The target is a bacterial ParB/Sulfiredoxin domain-containing protein.

Target sequence: MRKQYHFRQVGEDTYIWDVHYLVELSRDFPIEEVLLSDIQELNEAYWFPDTHPTTQQMIEHFQLIQQADLSYPIILSADGRVMDGMHRVAKAKLLDHLTIKAVRFEITPPANFINIDEDDLDYAD

Starting antibody Fv, numbered sequentially along each chain: VH: QVQLVQSGAEVKKPGASVKVSCKAFGYLDDRAKIHWVRQAPGQGLEWVGWIHMFKNDTNYAQKFQGRVTMTRDTSISTAYMELSRLRSDDTAVYYCARFDRTKKAFDIWGQGTMVTVSS VL: DIQMTQSPSSVSASVGDRVTIACRASESIDKKLNWYQQRPGKAPQLLIYAADNLESGVPSRFSGSGSGTDFTLTINSLQPEDFATYYCQQRTNGKSTFGGGTKLEIK

Structure prediction before any mutation:
């Protein structure tokens, strides 16, 4: 599994979770069906919050959506925000599904890092 | 493969500003940063800072804080570095470089832009 | 801030020689050290990343080693095109520092 990180702005701080850690912590959680209409990120600038994407960037994301495997549940924080699986959410939406498989933290775990430059994180698989 | 092409040489007087451009040809992923590195004549390399091409995010070396402003225009895949209140010791070749996040290194460099500050 | 000290500042050598260039960090940077080659009048080029990985297209006569604070660039069997200036570079928390450079000159 490729190294990935989830980032969230909390006040002046950027909180960072290792997605492998989130997957391990949530491995035995009950899998639930969540309405796609409840996934707020579908109506947000999730991948490109500050710019318009280039055509090539859009093609890359379409390829990731096409390759996404809906048998794996997405990971939600305690407040219902997507911590992992946004390409799976997009795929389910494109397929006109009403719901998506999810696991949800009862309590959002502590961030693995706070305010570390993203390029200082380990991305090696 | 990405290529970086910079604007031409500039001659400026002390106290002026200069804006150097760096156009990327090829694919930049959504996490791409452009770094700026300068080299005074006969001297070593000095890091100036970086700009994230797709987020409102910059990081400047302390020495340049307050004098450097980095911007970008994603519609033409171009980064800019502006240095104000120029002094004669700002005379240097200014390079842009792409940071590769897997190698954690500058794998692609622009050709350099000579900025000369003289009376 | 982490300071990078390169030694020697210059070295004279002949084609075919083995040359070793040292770089020392003021505190441990693990293997987070890169080497660049700059030929006269040209932009720098990545040579070695993460202390000991050769960039694509770099001849096997180049090698890097080290971890922590002490790093070495070695050129085996020096070729005419290797006469250039070499820089080490580290990056910590989004900021970069270069060593002062080592100029390799033909004897």
């Amino acid at each position: 599994m490729r190294k990935q990180y989830h980032f969230r702005q909390v006040g002046e701080d950027t909180y960072i979770w290792d997605v492998h850690y989130l997957v391990e912590l949530s491995r035995d959680f009950p899998i639930e069906e969540v309405l796609l209409s409840d996934i707020q990120e579908l109506n947000e600038a999730y991948w490109f919050p500050d710019t318009h994407p280039t055509t090539q960037q859009m093609i890359e994301h379409f390829q990731l959506i096409q390759q996404a495997d809906l048998s794996y549940p997405i990971i939600l924080s305690a407040d219902g925000r997507v911590m992992d699986g946004m390409h799976r959410v997009a795929k389910a939406k494109l397929l006109d599904h009403l719901t998506i498989k999810a696991v949800r933290f009862e309590i959002t775990p502590p961030a693995n890092f706070i305010n570390i430059d993203e390029d200082d994180l380990d991305y090696a698989d | 493969q990405v290529q970086l092409v910079q604007s031409g040489a500039e001659v400026k007087k002390p106290g002026a500003s200069v804006k150097v451009s760096c156009k990327a040809f090829g694919y930049l992923d959504d996490r791409a940063k452009i770094h700026w590195v300068r080299q005074a004549p006969g001297q070593g390399l000095e890091w100036v800072g970086w700009i994230h091409m797709f987020k409102n995010d910059t990081n400047y070396a302390q020495k340049f804080q307050g004098r450097v402003t980095m911007t970008r225009d994603t519609s033409i895949s171009t980064a800019y570095m502006e240095l104000s209140r120029l002094r004669s010791d700002d005379t240097a070749v200014y390079y842009c470089a792409r940071f590769d996040r897997t190698k954690k290194a500058f794998d692609i460099w622009g050709q350099g832009t000579m900025v000369t500050v003289s009376s | 801030d982490i300071q990078m000290t390169q030694s020697p500042s210059s070295v004279s050598a002949s084609v075919g020689d083995r040359v070793t260039i040292a770089c020392r960090a003021s505190e441990s940077i693990d293997k987070k050290l890169n080497w660049y080659q700059q030929r006269p009048g040209k932009a720098p080029q990545l040579l070695i990343y993460a202390a000991d990985n050769l960039e694509s297209g770099v001849p096997s006569r180049f090698s890097g080693s080290g971890s922590g604070t002490d790093f070495t660039l070695t050129i085996n069997s020096l070729q005419p095109e290797d006469f250039a200036t070499y820089y080490c570079q580290q990056r910590t928390n989004g900021k970069s520092t270069f060593g002062g450079g080592t100029k390799l000159e033909i004897k």

All structures and binding effects here are computed, and it would take experiments to confirm them.

## Mutant 1: VH Asp29Glu and Lys55Arg

With VH Asp29Glu in CDR-H1 and Lys55Arg in CDR-H2, predicted affinity increases. Position 29 only grazes target Gln57 either way. Lys55 skimmed target Asp50 and Glu118, whereas arginine rests against Pro49, and VH Phe54 gains a backbone hydrogen bond to target Thr51. Neither mutation is tested alone, and both enter the working design.

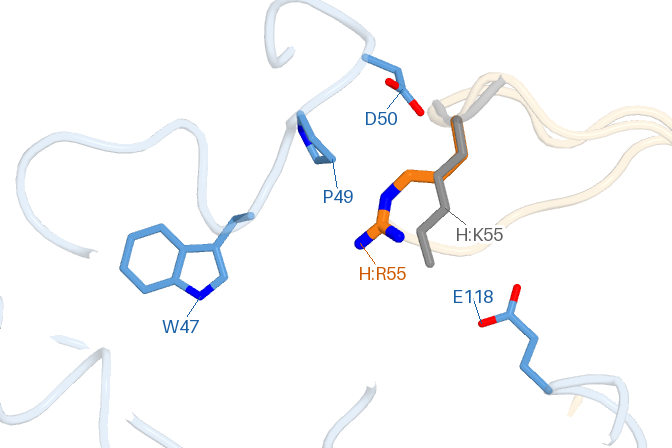
VH Lys55Arg, with the old side chain gray, the new one orange, and target Trp47, Pro49, Asp50 and Glu118 blue. Each close-up shows one of several predicted models, with close polar atoms joined by dashes; some don't hold up in repeat predictions, and the text doesn't count them.

## Mutant 2: VH His52Ala

VH His52Ala, in CDR-H2, is predicted to boost binding. In the working design the histidine only brushes target Glu118, and alanine makes no stable contact. Nearby, VH Phe54 trades its backbone hydrogen bond to target Thr51 for packing against Thr54. Removing an underused ring may let the loop settle differently. Ala52 is kept.

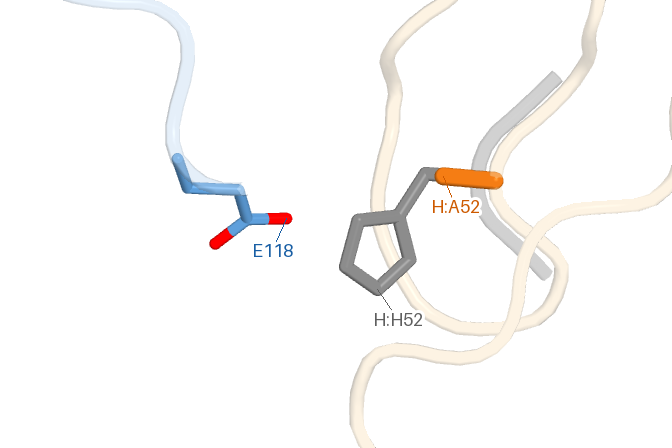
VH His52Ala beside target Glu118.

## Mutant 3: VH Arg55Lys and VL Arg91Asn

Combining the reversion VH Arg55Lys with VL Arg91Asn in CDR-L3 gives a much poorer predicted binder. Lysine gives up Arg55's packing against target Pro49 and its hydrogen bond to the Trp47 backbone. VL Asn91 loses salt bridges to target Asp117 and Asp120, along with the Asp119 contacts. Either mutation could be responsible, and both arginines stay.

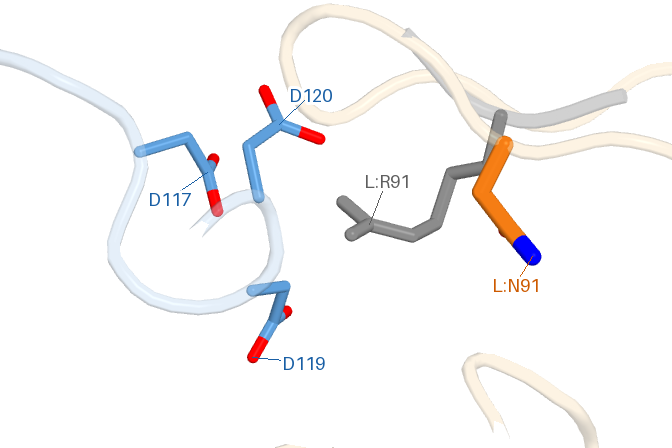
VL Arg91Asn with target Asp117, Asp119 and Asp120.

## Mutant 4: VH Asp30Asn

Predicted binding is far weaker with VH Asp30Asn in CDR-H1. Aspartate lies against target Phe48 and hydrogen bonds to Gln57 and His61, while asparagine keeps only the packing. The two are similar in size, so the missing hydrogen bonds are a plausible cause.

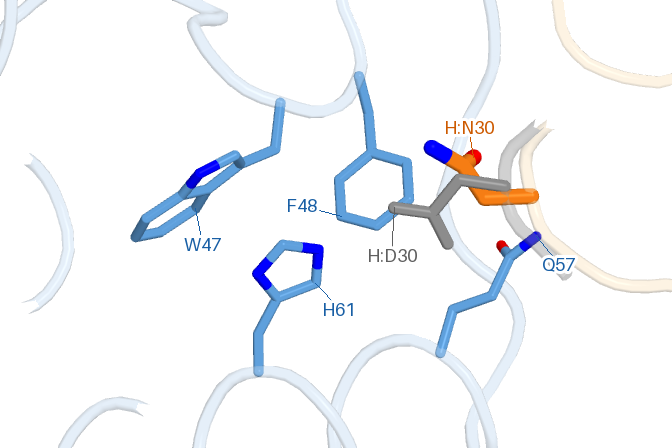
VH Asp30Asn among target Trp47, Phe48, Gln57 and His61.

## Mutant 5: VH Phe54His

The CDR-H2 mutant VH Phe54His is predicted to bind much more weakly. Phenylalanine packs against target Thr54 and Gln57, but the smaller, more polar histidine makes only glancing contacts. VH Asp30 also loses its hydrogen bond to target Gln57, and VH Lys33 its salt bridge to target Glu118, suggesting that the disturbance spreads.

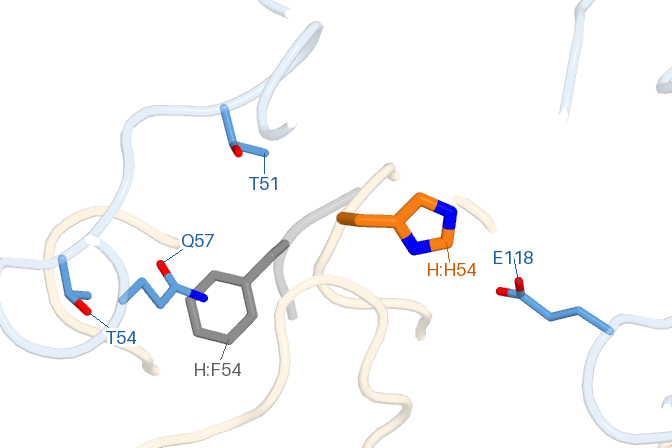
VH Phe54His with target Thr51, Thr54, Gln57 and Glu118.

## Mutant 6: VH Arg31His

VH Arg31His, in CDR-H1, yields a better predicted binder. Arginine contacted target Phe7 and formed a salt bridge with Glu118, which histidine hardly reaches. The contacts don't explain the gain, but it shows that a modelled salt bridge can be expendable. His31 joins the working design.

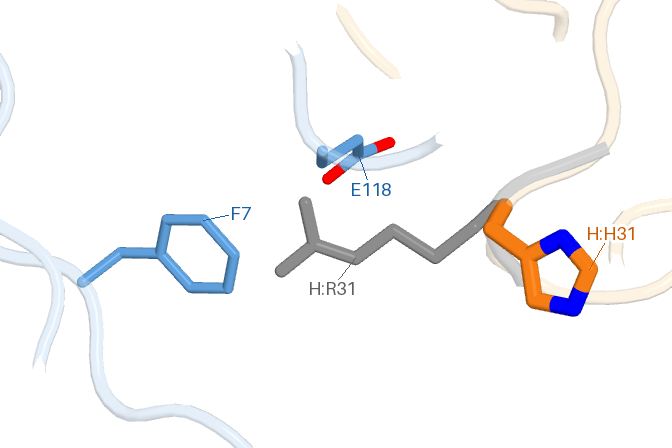
VH Arg31His near target Phe7 and Glu118.

## Mutant 7: VH Phe54Met

Predicted affinity decreases with VH Phe54Met. Methionine preserves the packing against target Thr51 and Gln57 and adds Phe48. Other contacts appear too, but hydrogen bonds from VH Asp30 to target Gln57 and from VH Asn56 to target Asp50 disappear. A flexible chain may support this patch less well than a rigid ring, so Phe54 stays.

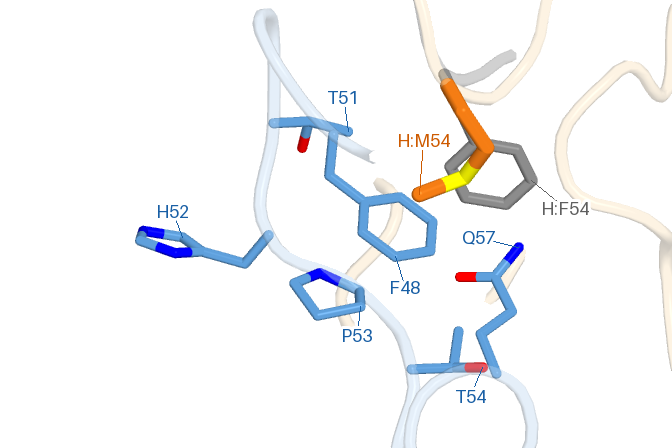
VH Phe54Met with target residues including Phe48, Thr51 and Gln57.

## Mutant 8: VL Arg91Asn

On its own, VL Arg91Asn leaves predicted binding essentially unchanged. The salt bridges to target Asp117 and Asp120 vanish again, but there may be compensation: the VL Gly94 backbone switches its hydrogen bond from target Asp120 to Asp117, and VH Thr102 meets target Ala124. This points toward Arg55Lys, or the combination, as the problem in mutant 3, although that mutant also lacked VH His31. The working design keeps Arg91.

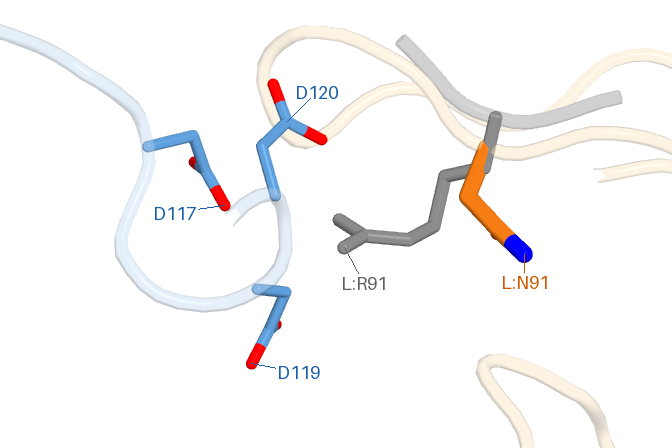
VL Arg91Asn beside target Asp117, Asp119 and Asp120.

## Mutant 9: VH Asp30Gln

Predicted affinity holds roughly steady with VH Asp30Gln. Glutamine retains the packing against target Phe48 and the hydrogen bond to His61, and bonds to the Trp47 backbone in place of Gln57. Negative charge therefore seems optional here, and glutamine's extra reach may allow bonds that asparagine misses. The mutation is not carried forward.

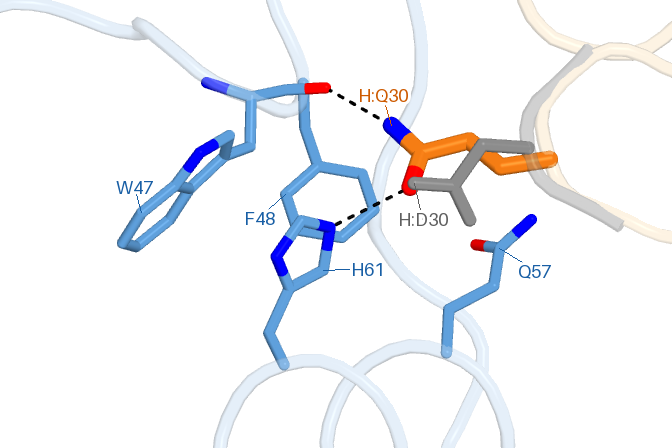
VH Asp30Gln among target Trp47, Phe48, Gln57 and His61.

## Mutant 10: VH Arg101Asn

In CDR-H3, VH Arg101Asn is predicted to diminish binding sharply. Arginine forms salt bridges with target Glu118 and Asp119 and leans on Tyr123. The short, neutral asparagine keeps only the Tyr123 contact, and VH Lys33 shifts a salt bridge from target Glu118 to Asp117. VH His31 picks up a hydrogen bond to Glu118, apparently too little to replace the charge pairing.

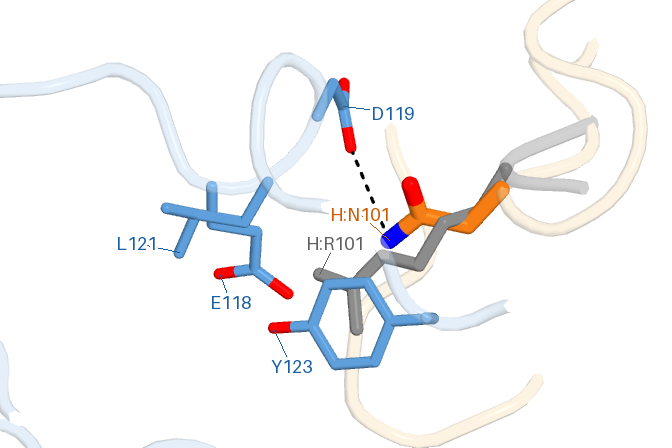
VH Arg101Asn with target Glu118, Asp119, Leu121 and Tyr123.

## Mutant 11: VH Phe54Asn

VH Phe54Asn makes a far poorer predicted binder. The ring's packing against target Thr51 and Gln57 gives way to faint contacts with Pro49, Asp50 and Thr51. As with methionine, VH Asp30 and Asn56 lose hydrogen bonds, so the ring may help position its neighbors.

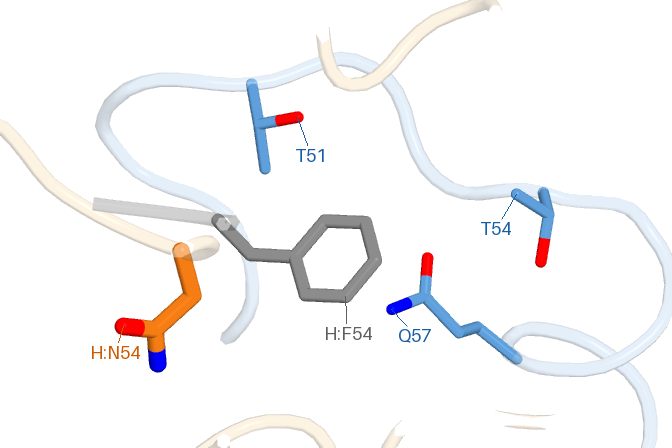
VH Phe54Asn near target Thr51, Thr54 and Gln57.

## Mutant 12: VH Lys33Tyr and Met53Gln

With VH Lys33Tyr in CDR-H1 and Met53Gln in CDR-H2, predicted affinity decreases steeply. Lys33 formed salt bridges with target Glu118 and Asp119, while Met53 scarcely met Thr51. The mutant cannot be placed reliably on the target, so its contacts are unknown. Losing the positive charge is a reasonable suspect, but the two effects cannot be separated.

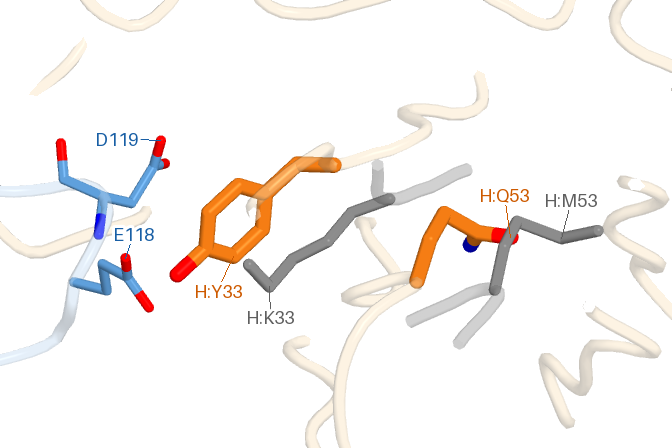
VH Lys33Tyr and Met53Gln with target Glu118 and Asp119.

## Mutant 13: VH Phe54His alongside His31

Repeated on the working design that now carries VH His31, VH Phe54His again makes predicted binding much weaker. This time histidine both packs against and hydrogen bonds to target Gln57, but the Thr51 packing is gone, as is a hydrogen bond from VH Asn56 to target Asp50. A new polar contact seems no substitute for the phenyl ring.

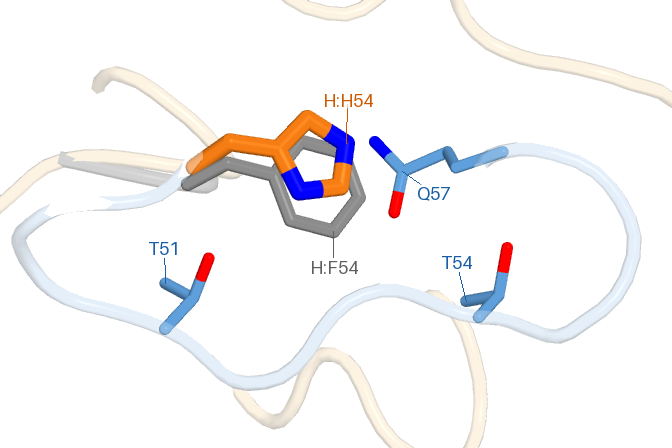
VH Phe54His beside target Thr51, Thr54 and Gln57.

## Mutant 14: VH Arg55Ile

The VH Arg55Ile mutant is predicted to bind more weakly. Isoleucine loses the packing against target Pro49 and only skims Asp50 and Thr51. Lysine misses Pro49 too, so arginine's length and flat guanidinium group may matter more than charge or hydrophobicity alone.

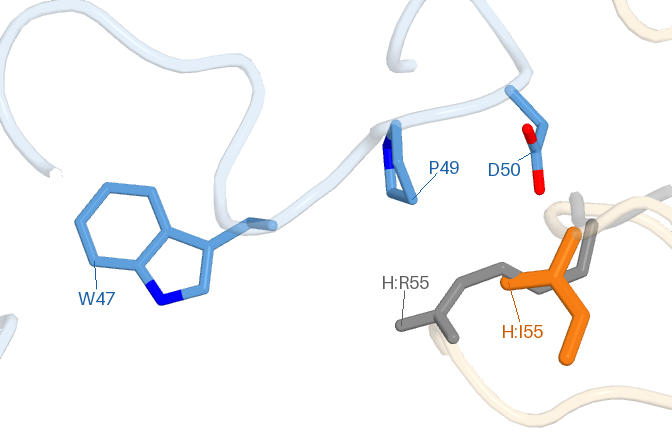
VH Arg55Ile with target Trp47, Pro49 and Asp50.

## Mutant 15: VH Arg101Phe

VH Arg101Phe is predicted to diminish binding greatly. Phenylalanine packs against arginine's partners, target Glu118, Asp119 and Tyr123, but cannot form salt bridges. VH Lys33 again shifts from target Glu118 to Asp117, and VL Arg91 loses its bridge to Asp117. Together with the asparagine result, this suggests that position 101 needs positive charge.

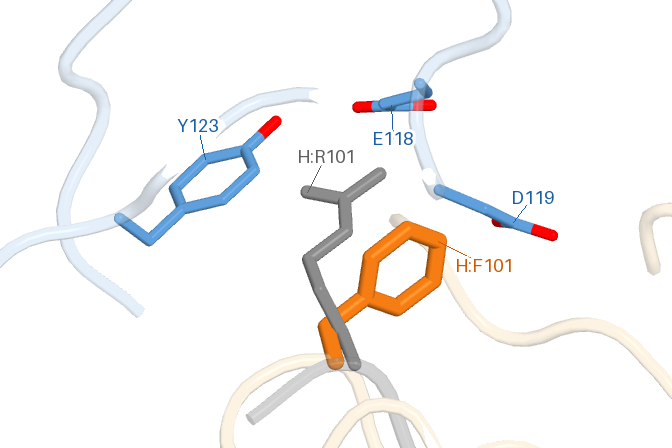
VH Arg101Phe against target Glu118, Asp119 and Tyr123.

## What the predictions favor

The best design overall is mutant 6, which carries VH Asp29Glu, Arg31His, His52Ala and Lys55Arg. It is predicted to bind far more tightly than the starting Fv, with a confidently modelled interface.

Final sequence: VH: QVQLVQSGAEVKKPGASVKVSCKAFGYLEDHAKIHWVRQAPGQGLEWVGWIAMFRNDTNYAQKFQGRVTMTRDTSISTAYMELSRLRSDDTAVYYCARFDRTKKAFDIWGQGTMVTVSS VL: DIQMTQSPSSVSASVGDRVTIACRASESIDKKLNWYQQRPGKAPQLLIYAADNLESGVPSRFSGSGSGTDFTLTINSLQPEDFATYYCQQRTNGKSTFGGGTKLEIK

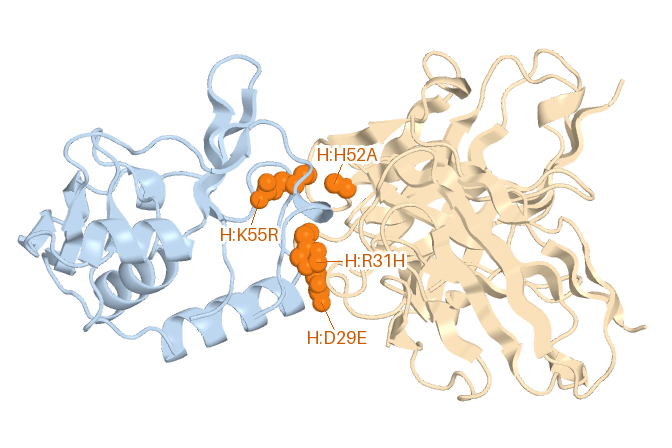
The final complex, with the target pale blue, the binder pale orange and the mutated side chains as orange spheres.

Opposite the target's acidic stretch from Asp117 to Asp120, the predictions favor well-placed positive side chains: arginine at VH 101 and probably lysine at VH 33. VH Phe99 and Lys104 and the CDR-L3 backbone add contacts there, though their importance is untested. Not every arginine is needed, since VL 91 tolerates asparagine and VH 31 does better with histidine.

Along the target's loop and helix from Trp47 to His61, the predictions favor shape and hydrogen bonding: phenylalanine at VH 54 against target Thr51 and Gln57, arginine at VH 55 against target Pro49, and aspartate or glutamine at VH 30 to reach target His61. Small alanine is preferred over histidine at VH 52.

The changes they disfavor are neutral residues at VH 101, polar or flexible replacements for VH Phe54, asparagine at VH 30, isoleucine and probably lysine at VH 55, and the VH Lys33Tyr and Met53Gln pair.